# Shaping a helical minibinder for a DUF736 protein

The target was a bacterial DUF736 domain-containing protein: MQPNIFKPTDEGYKGRIRLFGIDEIVTLVPAEPSDADKAPDFRVLLDDEHGPRVGAAWKDVGERAGDYVSLEIESPLFAGQTLRAHLFRTDDEGSAFRLSVSRHRVREDRT

The starting design was an 89-residue minibinder: SKREAEALEEFMEKDAKYFAKNPDDFEEYLEDFQRLKESGDKEELEEFLEFIRFVLKNPDEEKRKFFIEKIRAFGEEELIEVLEEVLSQ

Predicted structure:
Amino acid sequence: MQPNIFKPTDEGYKGRIRLFGIDEIVTLVPAEPSDADKAPDFRVLLDDEHGPRVGAAWKDVGERAGDYVSLEIESPLFAGQTLRAHLFRTDDEGSAFRLSVSRHRVREDRT
Amino acid sequence: SKREAEALEEFMEKDAKYFAKNPDDFEEYLEDFQRLKESGDKEELEEFLEFIRFVLKNPDEEKRKFFIEKIRAFGEEELIEVLEEVLSQ
């Protein structure tokens, strides 16, 4: 599996995260429906759809990036640090997405 | 691809705007340089340095001066070499 590339699945995404001290496969599956404004669109699971939850993800839109996914992982498996990243399309067809580690991310409370 | 390059640039612009408003967070970001050098992860280090070059070429003169000042004050020799390389262009 190509490092830091995510592929769409029927209901989400799957990819390999390879960063300093981390080499893990994760699967994004739909989150439980919620009325909260900032509720995640996906759960981030370790390995496959049966793995433990390690984070959350949101769909969003950029002015030039188009549709992309914001990713937040908080797990001891990632060197005890919160990993914040984006998945953005490598092509116009959306056949693959590149992981881009966020240098920061401040999320507003959307409550 | 062209779309991918535009997406990367858009996110670097957002990060640069954030750091210009949050100087202490940029200083913390710079502190990762030593860890990245020692990690042996060349891709992560190259991404770090790409962002450093990006902020040093920021079209907003005030933001560009801010980043130059912070990198010089941080005092890491290898980052100062990158700074001098960018400014020599």

The site combined strands bearing target His86, Phe88 and Arg98 with loops bearing Phe20, Arg64, Asp92 and Arg103 through Arg105. The binder's first helix made most of the contacts. All structures and effects on binding described here were computed, and none was measured in a laboratory.

Each candidate was built on the best design so far, called the working design, and compared with it. Changes were carried forward only where stated.

## The first helix and its neighbours

The first candidate combined R3K and R35Y. Binder Arg3 touched target Ala65 and Arg89 and formed a salt bridge with Asp92, while binder Arg35, in the second helix, had no regular partner. Under this variant, interaction with the target was predicted to be about the same. The binder adopted a different pose, with Lys3 free and Tyr35 against target Phe88 and Arg98, so new contacts may have offset lost ones.

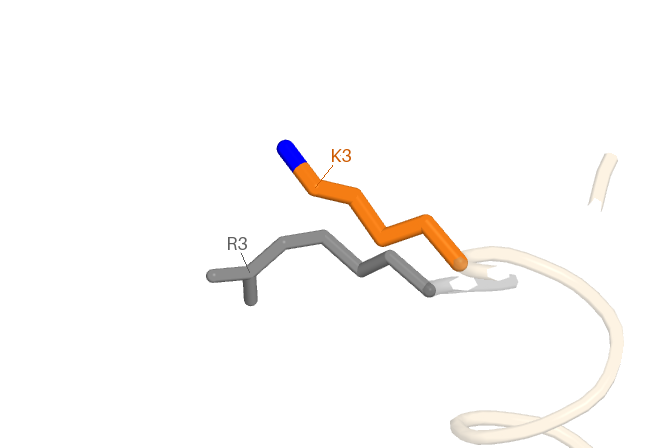
R3K with the old binder overlaid on the new pose; close-ups show old side chains in gray, new ones in orange and any nearby target residues in blue. The close-ups each come from a single predicted structure, whose polar contacts are dashed; a bond that most other predictions lack is treated as absent in the text.

Next came D15S and F51W. Binder Asp15 formed a salt bridge with target Arg103 and a hydrogen bond with His104, and binder Phe51, in the third helix, lay against the same arginine. For this pair, the model expected binding to fall sharply. No reliable pose emerged. Lost charge pairing or crowding by the larger tryptophan could have been responsible.

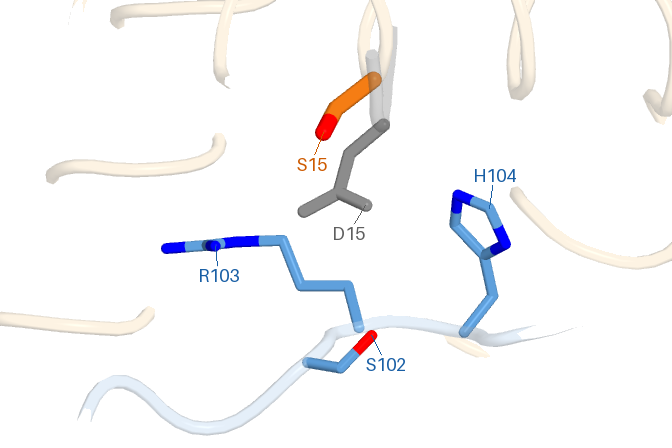
D15S overlaid on the earlier pose, beside target Arg103 and His104.

D15H and Y29Q replaced that aspartate and a second-helix tyrosine that also rested on target Arg103. The model's output was greatly impaired binding. The binder could not be placed with confidence, plausibly because histidine cannot offer an arginine the negative charge of aspartate, although Y29Q may have contributed.

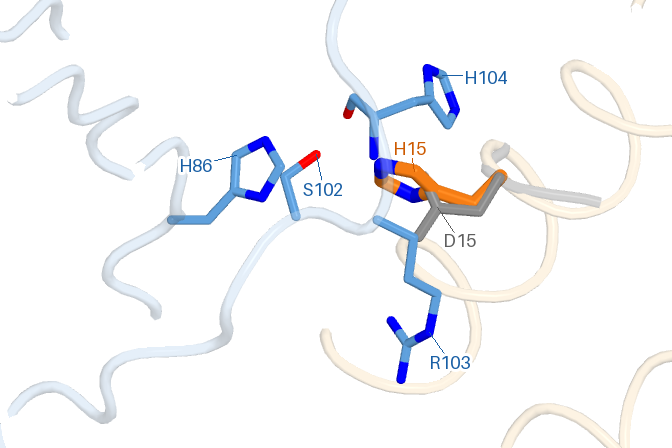
D15H overlaid on the earlier pose, near target His86, Arg103 and His104.

E10W came with R35I, at the unengaged binder position 35. Binder Glu10 hydrogen-bonded to the backbone of target Glu63, Arg64 and Ala65. The predicted interaction suffered badly, and no dependable pose remained. A carboxylate can accept hydrogen bonds from several backbone amides at once, a role tryptophan cannot fill.

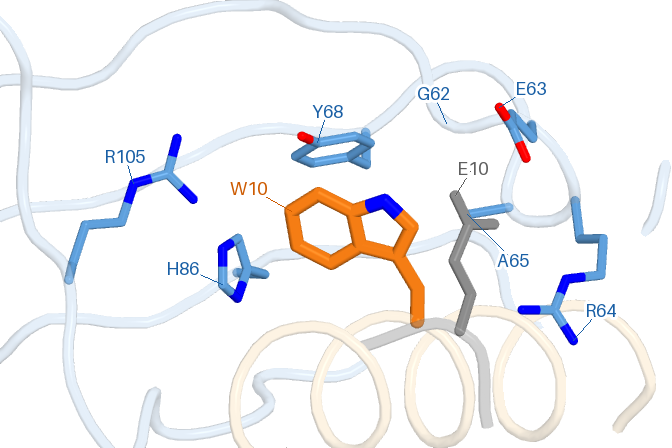
E10W overlaid on the earlier pose, at the target loop from Gly62 to Ala65.

## Around target Phe20

D41T, E44K and F51I were tried together. Binder Asp41, in a loop, hydrogen-bonded to the backbone of target Phe20, binder Glu44 grazed that residue, and binder Phe51 met target Arg103. With these introduced, the computed verdict was severe impairment. There was no trustworthy pose to interpret, though added positive charge may have suited this arginine-rich site poorly.

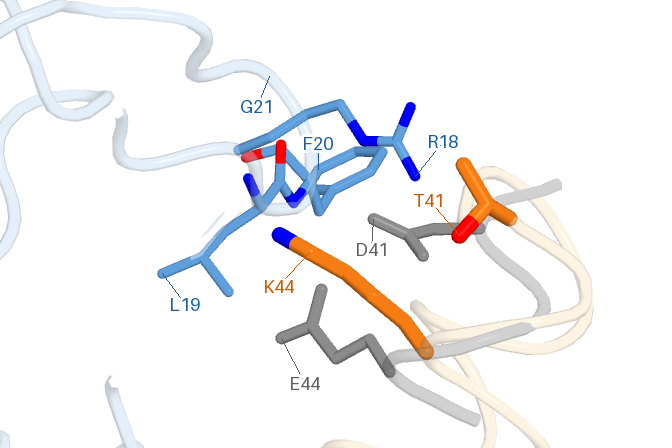
E44K and D41T overlaid on the earlier pose, beside target Arg18 through Gly21.

S39N altered a second-helix serine touching target Phe20, and F48Y a third-helix phenylalanine with no consistent contact. Under this variant, the modelled interaction was strongly favoured, and it became the working design. Binder Asn39 still touched target Phe20, and binder Tyr48 remained unengaged. Elsewhere, binder Asp32 gained a salt bridge to target Arg105, while binder Asp15 stopped packing against target His104. A subtle reseating may have helped, but the contacts of the changed residues did not explain the gain.

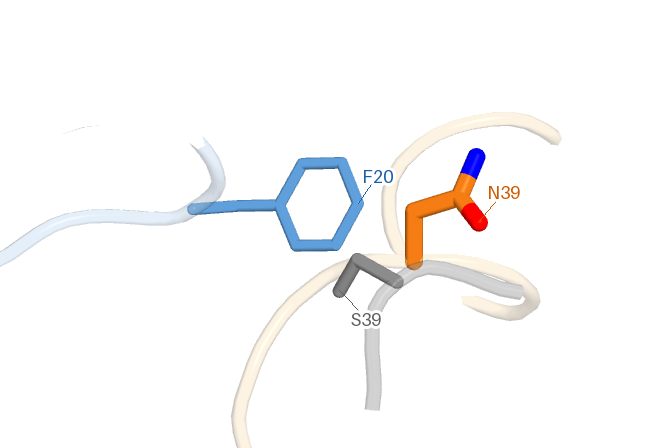
S39N beside target Phe20.

N22Y, R35K and D41N changed positions that had no lasting contacts in this working design. The model expected binding to hold roughly level, and the candidate was not kept. Binder Tyr22 and Asp25 reached target Arg110, and binder Asn41 brushed target Arg18 and Leu19. Contacts so near the target's chain end may have been worth little.

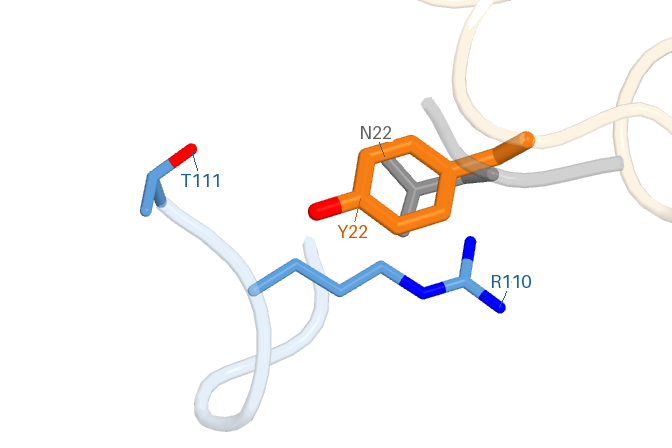
N22Y with target Arg110 and Thr111.

## The target's arginine-bearing loops

E9K, N22K and Y29V replaced a glutamate skimming target Arg64, a free loop asparagine and the tyrosine against target Arg103. The model reported much weaker binding. Binder Lys9 put a positive charge near target Arg64, binder Val29 scarcely reached target Arg103, and binder Asp15 lost its salt bridge. Repulsion and lost charge pairing were plausible causes.

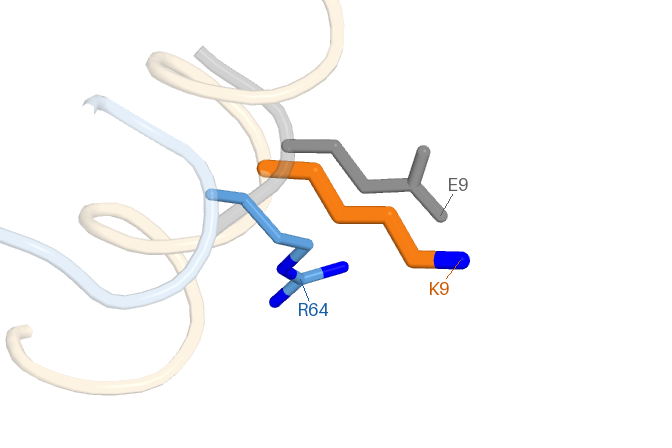
E9K beside target Arg64.

R3Y, Y29Q and the reversal N39S changed residues touching target Asp92, Arg103 and Phe20, respectively. The predicted interaction suffered. The pose shifted, with binder Tyr3 lying along target Arg89 through Asp92 and hydrogen-bonding to the latter. However, binder Gln29 and Asp15 left target Arg103, and binder Ser39 lost its contact, which probably outweighed anything the tyrosine added.

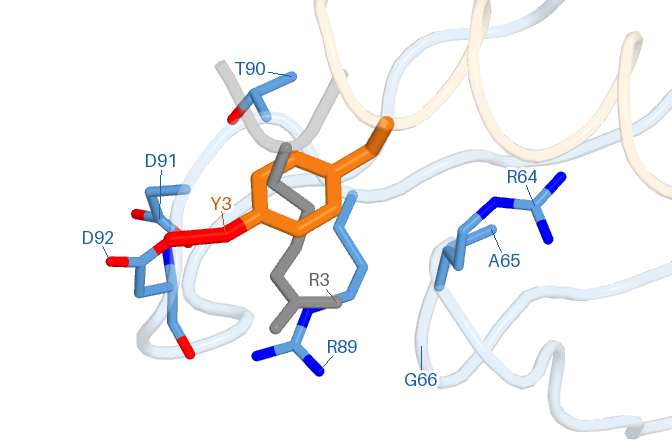
R3Y among target Ala65 and Arg89 through Asp92.

R3H, E6F and E9D all fell in the first helix. Binder Arg3 paired with target Asp92, while binder Glu6 paired with target Arg64 and binder Glu9 lightly touched it. With these changes, the verdict was a large predicted impairment. Binder His3 hydrogen-bonded to target Asp92, and binder Asp9 stayed marginal. Binder Phe6 replaced the salt bridge to target Arg64 with packing, and binder Glu10 no longer packed there, suggesting a looser grip on that loop.

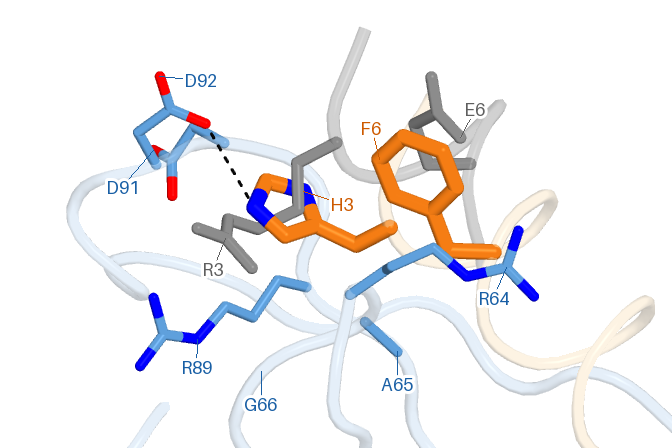
R3H and E6F with target Arg64, Ala65, Arg89 and Asp92.

F19L accompanied another N39S. Binder Phe19 lay against target Arg103 and His104, and binder Asn39 against target Phe20. Under this variant, the computed interaction was strongly disfavoured. Binder Ser39 kept its contact, but Leu19 hardly reached target Arg103, and binder Asp32 lost its salt bridge. A flat ring may have suited arginine and histidine better than leucine did, though the reversal could also have mattered.

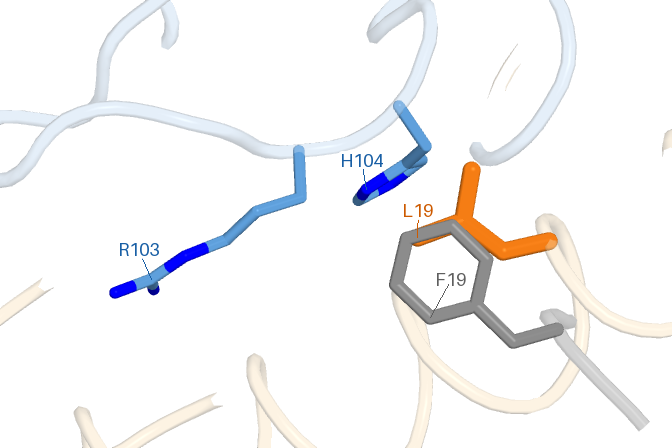
F19L beside target Arg103 and His104.

R3V and D15S removed the side chains that formed salt bridges with target Asp92 and Arg103. For these, the model expected binding to fall steeply, and it found no convincing pose. Every candidate replacing binder Asp15 fared this way, which pointed to its importance, although it was never changed alone.

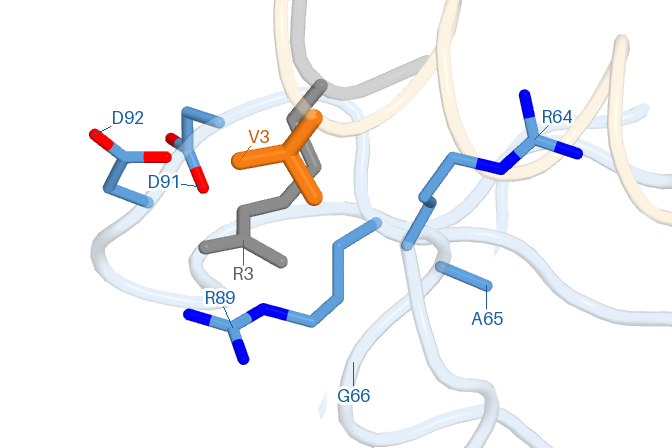
R3V overlaid on the earlier pose, near target Ala65, Arg89 and Asp92.

E6M and E28N neutralised two binder glutamates, the first paired with target Arg64 and the second just reaching target Arg105. The output was a prediction of severely impaired binding. Binder Met6 only grazed its arginine, and Asn28 had no regular partner. Acidic residues near these loops therefore seemed useful.

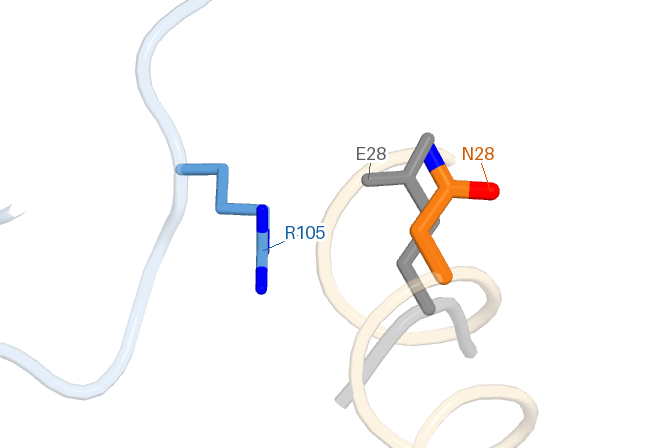
E28N near target Arg105.

L8Q and F51L changed hydrophobic residues resting on target Phe88 and Arg103, respectively. The modelled interaction suffered greatly. Both replacements kept those contacts, and binder Gln8 added a hydrogen bond to target Ser100. Yet target Arg103 lost its salt bridge with binder Asp15 and its packing with binder Phe19, losses that the new bond apparently could not repay.

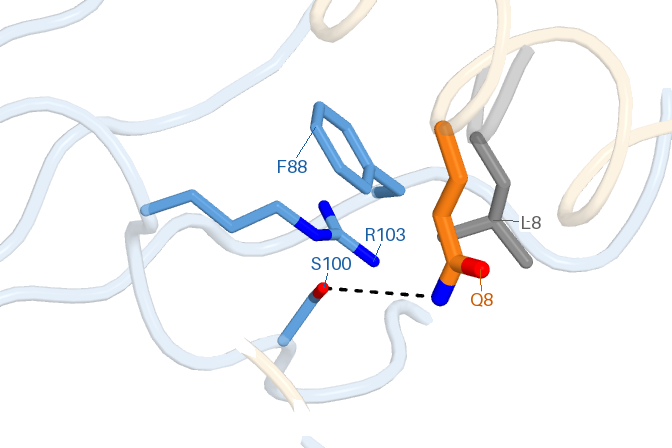
L8Q with target Phe88, Ser100 and Arg103.

## The target's strands and flanking loops

R3K, E9K and E28I replaced the binder's partner for target Asp92 and two glutamates at the fringes of target Arg64 and Arg105. Once they were introduced, the computed verdict was heavy impairment. No pose was reliable, but the shift toward positive charge again offered a likely explanation.

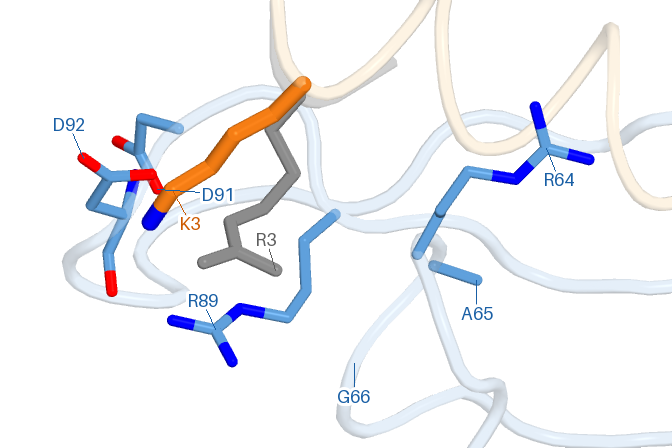
R3K overlaid on the earlier pose, near target Ala65, Arg89 and Asp92.

R3Y, E4Y and Y29V came next. Binder Arg3 and Glu4 formed salt bridges with target Asp92 and Arg98, and binder Tyr29 leaned on target Arg103. Under this variant, the predicted interaction was favoured, and all three changes entered the working design.

Binder Tyr3 lay along target Arg89 through Asp92, binder Tyr4 covered target Phe88, Arg98 and Ser100, and binder Val29 still met target Arg103. Binder Arg35 and Leu36 also settled against target Phe20. Broad aromatic packing, with less repulsion near target Arg89, may have outweighed the lost salt bridges. R3Y and Y29V had each appeared in poorer candidates, making E4Y an appealing explanation, but no variant isolated it.

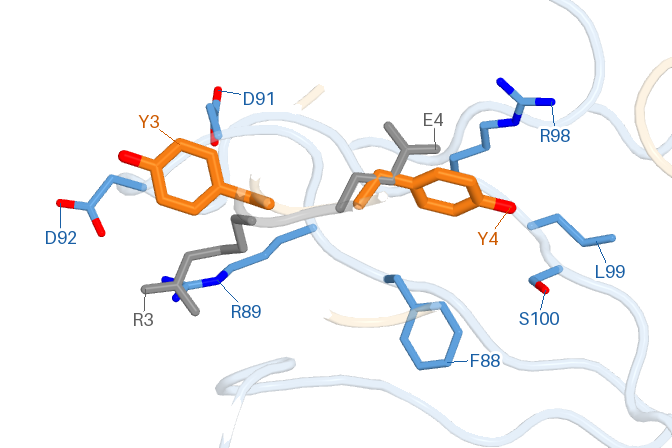
R3Y and E4Y with target Phe88, Arg89, Asp92, Arg98 and Ser100.

E10D shortened the glutamate holding the backbone of target Glu63 through Ala65, and Y18D replaced a ring against target His104. For this candidate, the model expected binding to fall markedly. Binder Asp18 still touched the histidine. Binder Asp10 gained a salt bridge with target Arg64 but kept backbone bonding only to that residue, suggesting that reach mattered as well as charge.

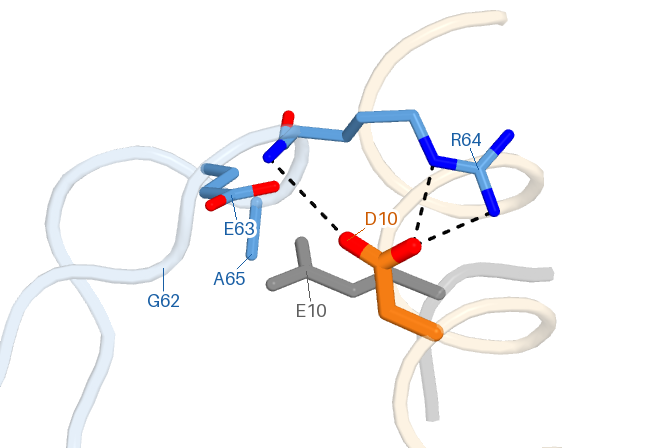
E10D at the target loop from Gly62 to Ala65.

Y3K and Y4E replaced the tyrosines lying over target Arg89 and Phe88, while R35L removed an arginine that now touched target Phe20 and hydrogen-bonded to Gln81. The model returned far poorer binding and no credible pose. This fitted a role for the aromatic packing, without separating it from that of binder Arg35.

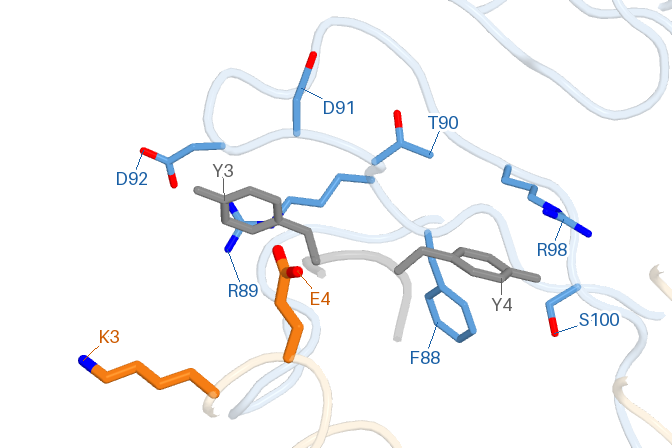
Y4E and Y3K overlaid on the earlier pose, near target Phe88, Arg89, Asp92 and Arg98.

E13V, F19E and E28W changed a glutamate paired with target Arg64, the ring against target Arg103 and His104, and a glutamate skimming target Arg105. The predicted interaction suffered heavily. Binder Trp28 packed against that last arginine, but Val13 lost contact and Glu19 made only glancing ones. Negative charge at binder position 19 apparently did not make up for the lost ring and salt bridge.

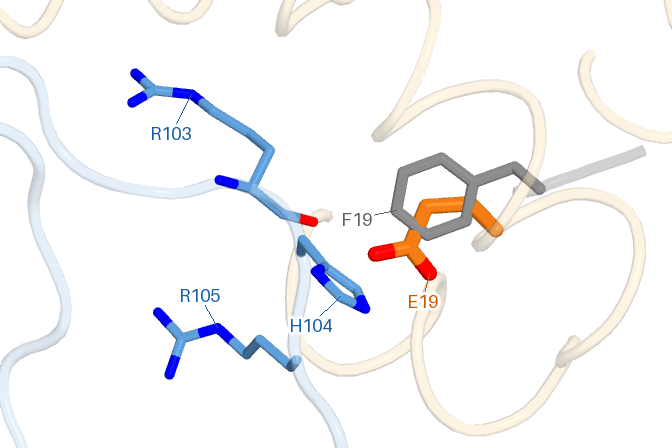
F19E beside target Arg103, His104 and Arg105.

## The interface as a whole

The best design carried R3Y, E4Y, Y29V, S39N and F48Y, and was predicted to bind far better than the start, with a confidently modelled interface: SKYYAEALEEFMEKDAKYFAKNPDDFEEVLEDFQRLKENGDKEELEEYLEFIRFVLKNPDEEKRKFFIEKIRAFGEEELIEVLEEVLSQ

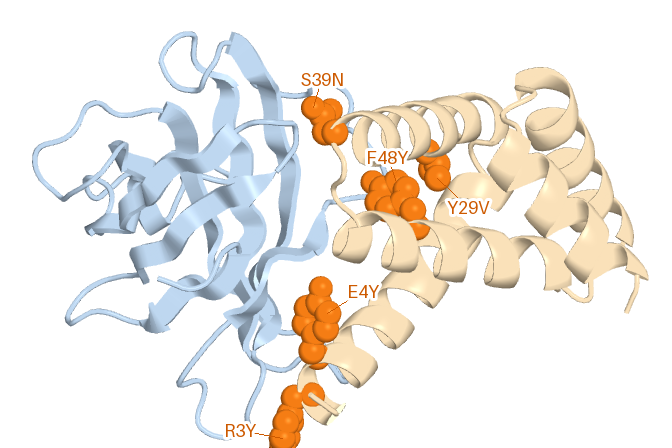
The final complex, with the target in pale blue, the binder in pale orange and side chains that differ from the start as orange spheres.

The predictions favoured a first helix that mixed packing with well-placed acids. Binder Tyr3 and Tyr4 covered the region around target Arg89 and Arg98, while binder Ala7, Leu8 and Phe11 gave target Phe88 a hydrophobic surface. Binder Glu10 had the length to hold the backbone around target Arg64, with binder Glu6, Glu9 and Glu13 matching its charge. At target Arg103, the preference was for binder Asp15 supported by phenylalanines at 19 and 51, with valine tolerated at 29 in the final combination.

The other helices extended the interface. Binder Asp32 paired with target Arg105, and binder Arg35, Leu36 and Asn39 gathered around target Phe20. Binder Glu43 and Glu47 paired with target Arg98, and binder Tyr48, initially unengaged, now met target Val101 through Arg103.

Because changes always came in groups, these preferences remained inferences. The predictions argued against replacing binder Asp15, shortening Glu10, giving up the phenylalanines beside target Arg103, or putting neutral or positive side chains in place of the acids facing target Arg64.